Q: The target is a bacterial secondary thiamine-phosphate synthase enzyme: MRLIRAELELHTHEAFEVQDVTAAVLRQVERAGLRDGLVHIASRHTTAAVVINEYEPNLLEDLGRWLRDIVPAGGWKHDALARSLPGEPENTRAHLAAMLLGPSQTVAVSGGALALGTWQRLLFVELDGPRRRSLALTLWGEFARGAEKEG

The starting binder is a nanobody, numbered sequentially: QVQLVESGGGLVQAGGSLRLSCAASGSIARILEMGWYRQAPGKQRELVAVIYSSGSTNYADSVEGRSTISSDNAKNTVYLQLSSLKPEDTAVYYCNAAANVRGGEVLLRLYWGQGTQVTVSS

A: All structures and shifts in binding here are predictions, not measurements.

Q: Does p.Val106Leu disrupt the binder's association with the target?

A: No, predicted association is essentially unaffected. Either side chain at this CDR3 position rests against target Gly117. The variant gains a backbone hydrogen bond with target Leu116 but loses packing elsewhere on target Thr22. The starting design remains the reference.

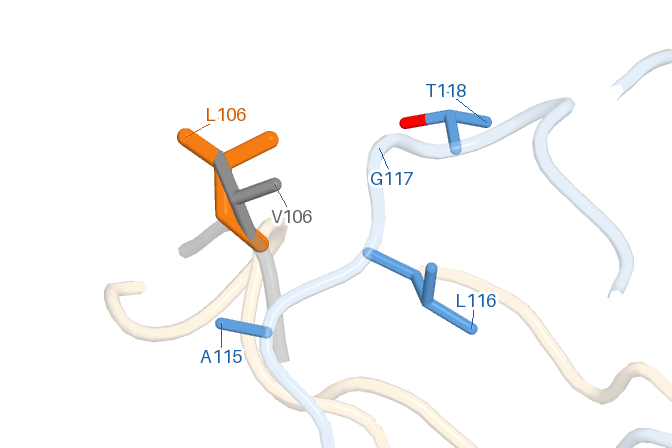
The p.Val106Leu change, with the old side chain gray, the new one orange and target Ala115 to Thr118 blue. In every panel, a dashed line is a polar contact in that particular model; the text goes by what most predictions agree on, which may be fewer bonds.

Q: Consider p.Ser53Asp. Does it raise, lower, or preserve binding?

A: It raises predicted binding, and this variant becomes the reference. In CDR2, serine only grazes target Arg121, whereas the negatively charged aspartate forms a salt bridge with it, the likely source of the gain.

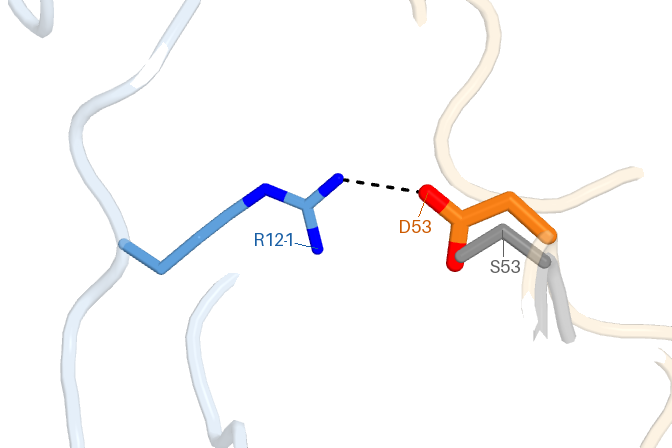
The p.Ser53Asp change beside target Arg121.

Q: True or false: with p.Asp53Leu, p.Leu107Ile and p.Leu108Asn, the binder no longer binds as well as the reference.

A: True, it is predicted to bind far less well, and no reliable pose emerges. Leucine cannot keep the salt bridge to target Arg121, and polar asparagine may suit target Leu26 and Leu114 poorly, but the effects cannot be separated.

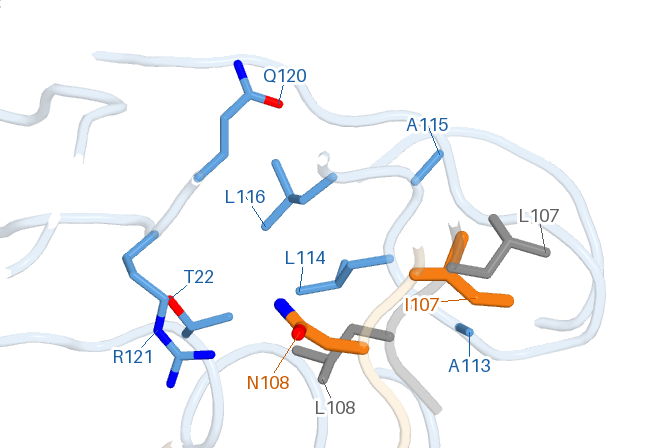
The p.Leu108Asn and p.Leu107Ile changes near target Thr22, Ala113 to Leu116 and Arg121.

Q: Does p.Val106Glu strengthen the binder's hold on the target?

A: No, modelled binding stays roughly where it was, so the reference stands. Packing against target Gly117 gives way to a backbone hydrogen bond with target Leu116, apparently an even trade.

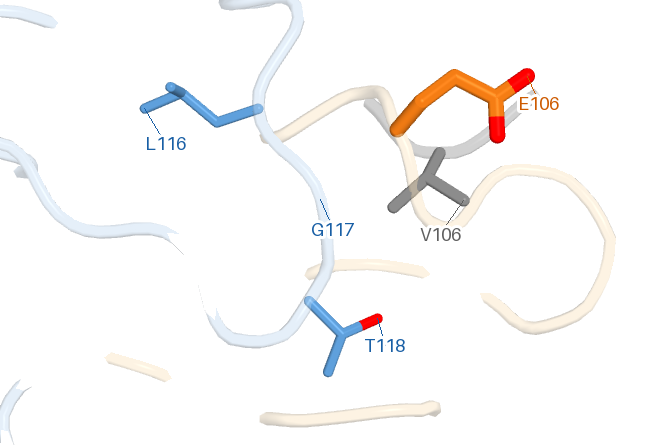
The p.Val106Glu change beside target Leu116, Gly117 and Thr118.

Q: Does p.Arg109Gly give better affinity than the reference has?

A: Yes, better predicted affinity, and the change is kept. The CDR3 arginine hydrogen-bonds to the backbone of target Gly111 and leans on target Ala113, while glycine only brushes target Leu26 and Ala113. These contacts do not explain the gain; perhaps glycine's flexibility eases the loop.

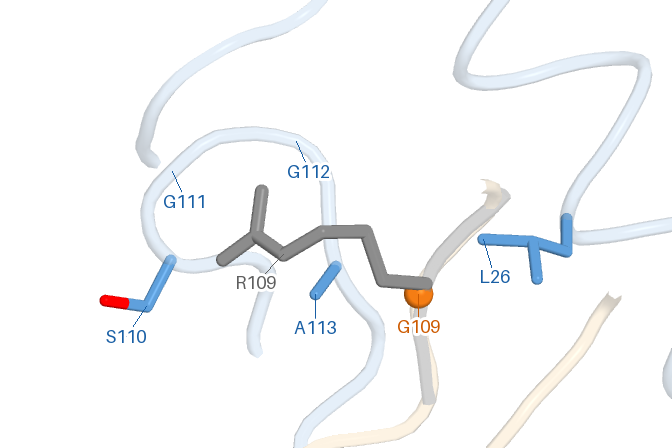
The p.Arg109Gly change with target Leu26 and Ser110 to Ala113.

Q: Do p.Leu32Ile, p.Asn100Val and p.Val106Glu together disrupt association?

A: No, association is promoted in the prediction, making this the reference. In CDR1, Ile32 keeps leucine's contacts with target Thr22 and Arg121. In CDR3, Val100 stays against target Thr118 but lacks asparagine's hydrogen bond to the backbone of target Leu116. Binder Glu106 still lies on target Gly117 and adds hydrogen bonds to target Thr118's backbone and side chain. That glutamate made little difference alone, so any benefit from it may depend on its surroundings.

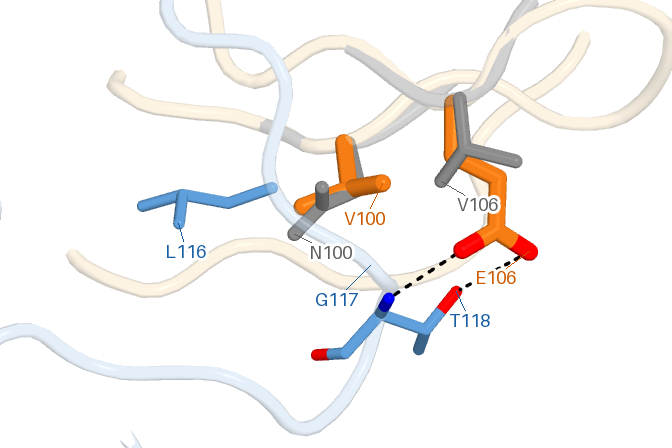
The p.Val106Glu and p.Asn100Val changes beside target Leu116, Gly117 and Thr118.

Q: Consider p.Ile32Gln, p.Leu107Met and p.Leu108Asp. Do they raise, lower, or preserve binding?

A: They lower predicted binding sharply, leaving the binder's placement uncertain. In the reference, binder Leu108 nestles against target Leu26 and Leu114. Burying a charge there would probably be costly, though the other changes may contribute.

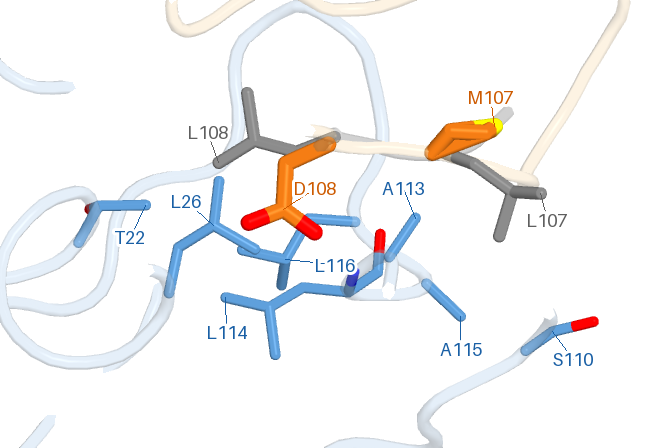
The p.Leu108Asp and p.Leu107Met changes, laid onto the reference pose, near target Thr22, Leu26 and Ala113 to Leu116.

Q: True or false: with p.Asp53Asn, p.Ala98Pro and p.Glu105Asp, binding falls short of the reference.

A: True, computed binding is far weaker. The binder's neutral Asn53 loses the salt bridge to target Arg121, and its Asp105 loses glutamate's faint contact with target Ser110 and Ala115. Binder Pro98 meets target Ala23, where alanine only skimmed target Leu26, but proline may distort CDR3, which loses packing on target Thr118 and Ala113. No single cause is isolated.

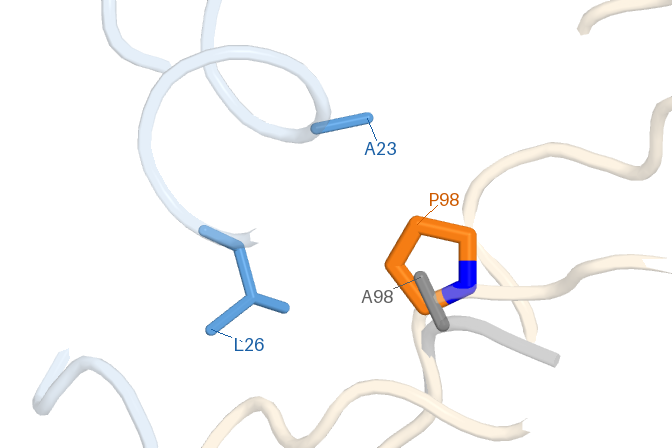
The p.Ala98Pro change beside target Ala23 and Leu26.

Q: Do p.Ala29Leu, p.Tyr52Thr and p.Leu110Ser strengthen the binder's hold?

A: Yes, they are predicted to strengthen it, and all are carried forward. Binder Leu110 lay against the target helix at Leu26, Arg27 and Glu30; serine keeps the Leu26 contact and hydrogen-bonds to Glu30. A hydroxyl plausibly suits that acidic neighbor, though its effect is not isolated. Before and after, binder position 29 hardly reaches target Thr118, and position 52 makes no lasting contact.

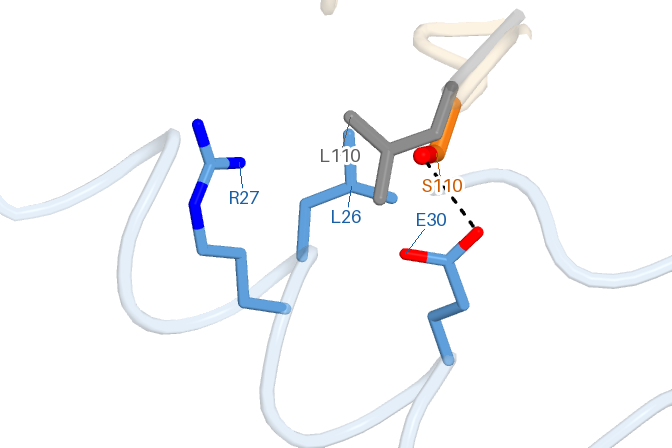
The p.Leu110Ser change beside target Leu26, Arg27 and Glu30.

Q: Do p.Ile32Met, p.Glu33Arg and p.Leu107Trp give better affinity than the reference has?

A: No, far poorer predicted affinity, and in a different pose. Binder Glu33's salt bridge with target Arg27 is gone, and the new arginine reaches the backbone of target Tyr55. Binder Trp107 sits on target His11 and His13, away from leucine's site at Ser110, Ala113 and Ala115, while binder Met32 only grazes target Arg121. Charge reversal and added bulk may both disfavor the original fit.

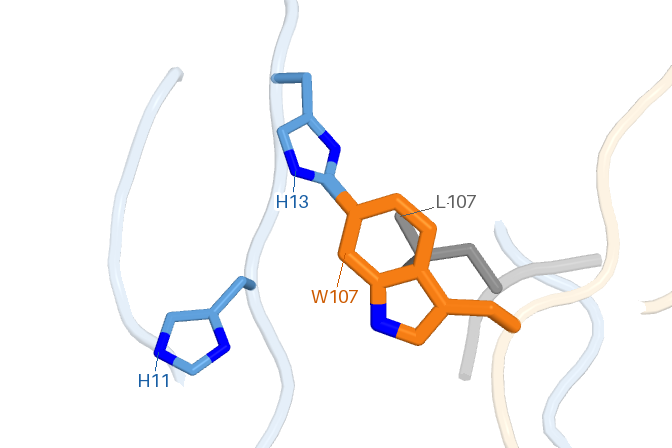
The p.Leu107Trp change near target His11 and His13, with the old binder laid onto the new pose.

Q: Do p.Val50Gly, p.Asp53Gln and p.Val100Trp disrupt association?

A: No, modelled association is about the same, and the reference stays. Binder Trp100 spreads across target Leu116, Gly117 and Thr118, where valine met only Thr118, and hydrogen-bonds to the Leu116 backbone. This may offset losing the salt bridge to target Arg121 and binder Glu106's bonds to target Thr118. Binder position 50 has no stable contact either way.

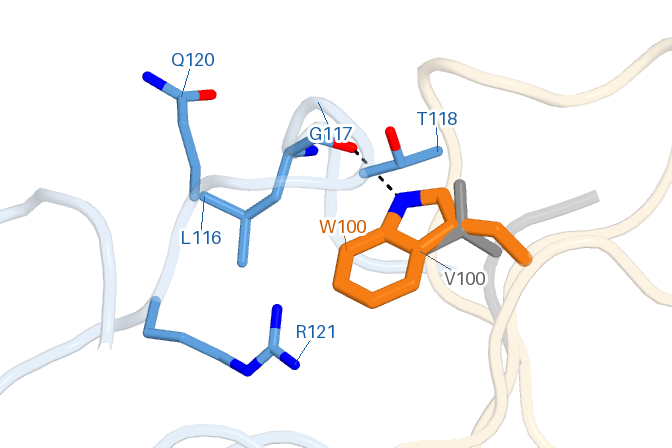
The p.Val100Trp change with target Leu116 to Thr118, Gln120 and Arg121.

Q: Consider p.Leu108Gly. Does it raise, lower, or preserve binding?

A: It greatly lowers predicted binding. Glycine keeps the backbone hydrogen bond with target Leu114 but has no side chain to press against target Leu26 and Leu114. Since this change comes alone, it suggests that leucine's hydrophobic packing anchors CDR3.

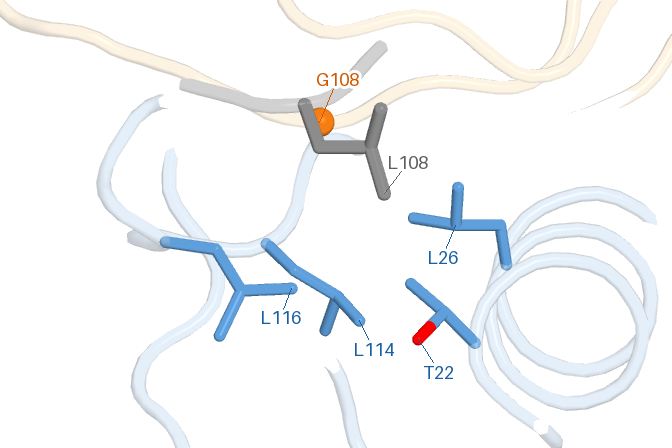
The p.Leu108Gly change among target Thr22, Leu26, Leu114 and Leu116.

Q: True or false: with p.Ser54Met, the binder no longer binds as well as the reference.

A: False; it is expected to bind about as well. This CDR2 serine scarcely reaches target Tyr55, while methionine lies against both Tyr55 and Pro57. The extra nonpolar contact brings no clear benefit, and the change is not kept.

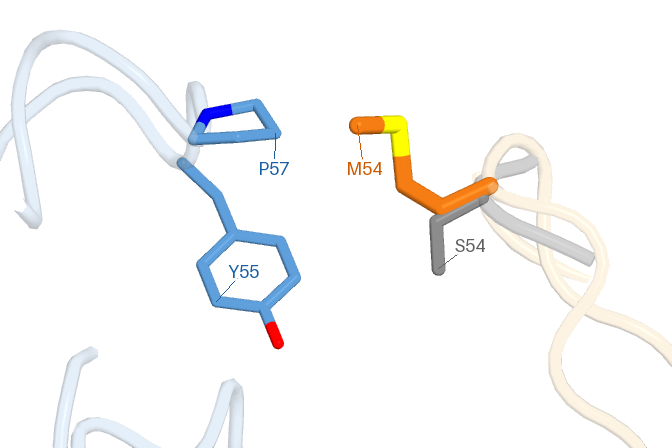
The p.Ser54Met change beside target Tyr55 and Pro57.

Q: Does p.Leu108Tyr strengthen the binder's hold?

A: No, predicted binding gets much weaker. Tyrosine retains contact with target Leu26 and the backbone bond with target Leu114, and reaches target Thr22, Leu116 and Arg121, but no longer packs against Leu114. The site seems to need leucine's shape, which a larger, more polar ring cannot supply.

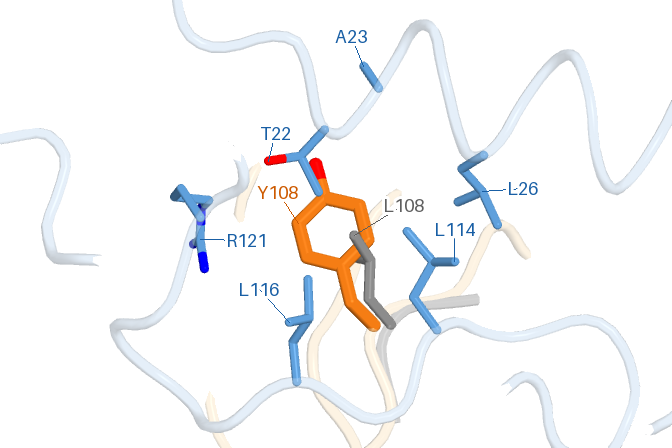
The p.Leu108Tyr change among target Thr22, Leu26, Leu114, Leu116 and Arg121.

Q: Do p.Arg30Trp, p.Glu106Tyr and p.Ser110Trp give better affinity than the reference has?

A: No, much poorer computed affinity, with no dependable pose. In the reference, binder Arg30 lies on target Thr118 and Trp119, while binder Glu106 and Ser110 hydrogen-bond to target Thr118 and Glu30, respectively. Bulky aromatics may crowd these sites, but which change matters is unclear.

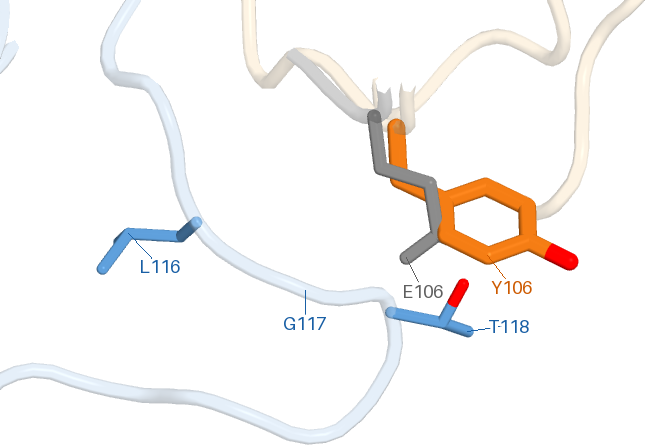
The p.Glu106Tyr change beside target Leu116, Gly117 and Thr118.

Q: Do p.Leu29Ser, p.Ile32Thr and p.Glu106His disrupt association?

A: Yes, predicted association is severely disrupted. The binder's smaller Thr32 keeps target Arg121 but loses Thr22 and Ala23. Binder His106 exchanges glutamate's contacts with target Gly117 and Thr118 for a backbone bond with Leu116, and binder Ser29 loses a marginal contact. Binder Val100 and Leu108 also slip off target Thr118 and Leu114, respectively, so several losses probably add up.

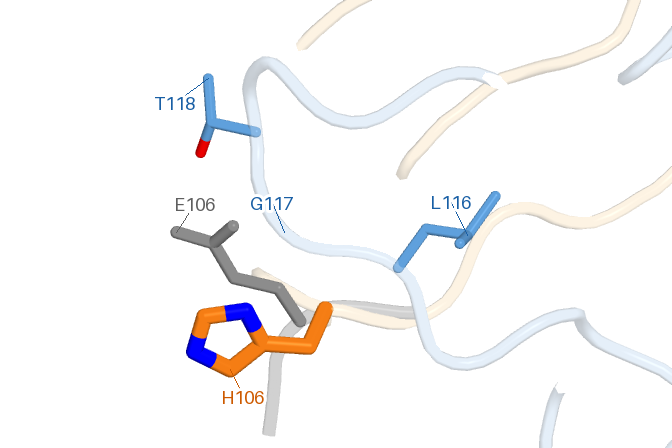
The p.Glu106His change beside target Leu116, Gly117 and Thr118.

Q: Which design comes out best overall?

A: The reference carrying p.Ala29Leu, p.Leu32Ile, p.Tyr52Thr, p.Ser53Asp, p.Asn100Val, p.Val106Glu, p.Arg109Gly and p.Leu110Ser, which is predicted to bind far better than the start: QVQLVESGGGLVQAGGSLRLSCAASGSILRIIEMGWYRQAPGKQRELVAVITDSGSTNYADSVEGRSTISSDNAKNTVYLQLSSLKPEDTAVYYCNAAAVVRGGEELLGSYWGQGTQVTVSS

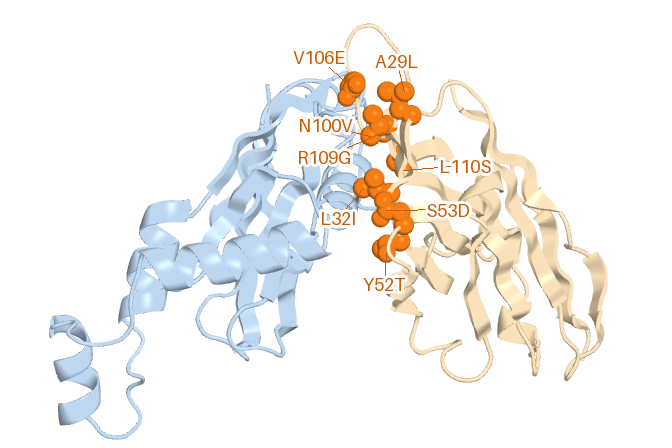
The final complex, with the target pale blue, the binder pale orange and side chains that differ from the start as orange spheres.

Q: What does this target want from a binder?

A: Most clearly, the predictions favor leucine at binder position 108, fitted against target Leu26 and Leu114. Single changes also support binder Asp53, facing target Arg121, and glycine at binder position 109.

Evidence from combined changes is less direct. It favors aliphatic side chains at binder positions 32 and 107, binder Glu33 opposite target Arg27, and hydrogen-bonding partners for target Thr118 and Glu30, supplied by binder Glu106 and Ser110. The binder's framework residues Tyr37 and Trp112 also engage the target helix, but no variant tests them.

The predictions argue against glycine or tyrosine at binder position 108. More tentatively, they disfavor polar residues at 32 or 108, charge reversal at 33, proline at 98 and bulky aromatics at 30, 106, 107 or 110. Touching more of the target does not by itself improve predicted binding; matching shape and charge appears to matter more.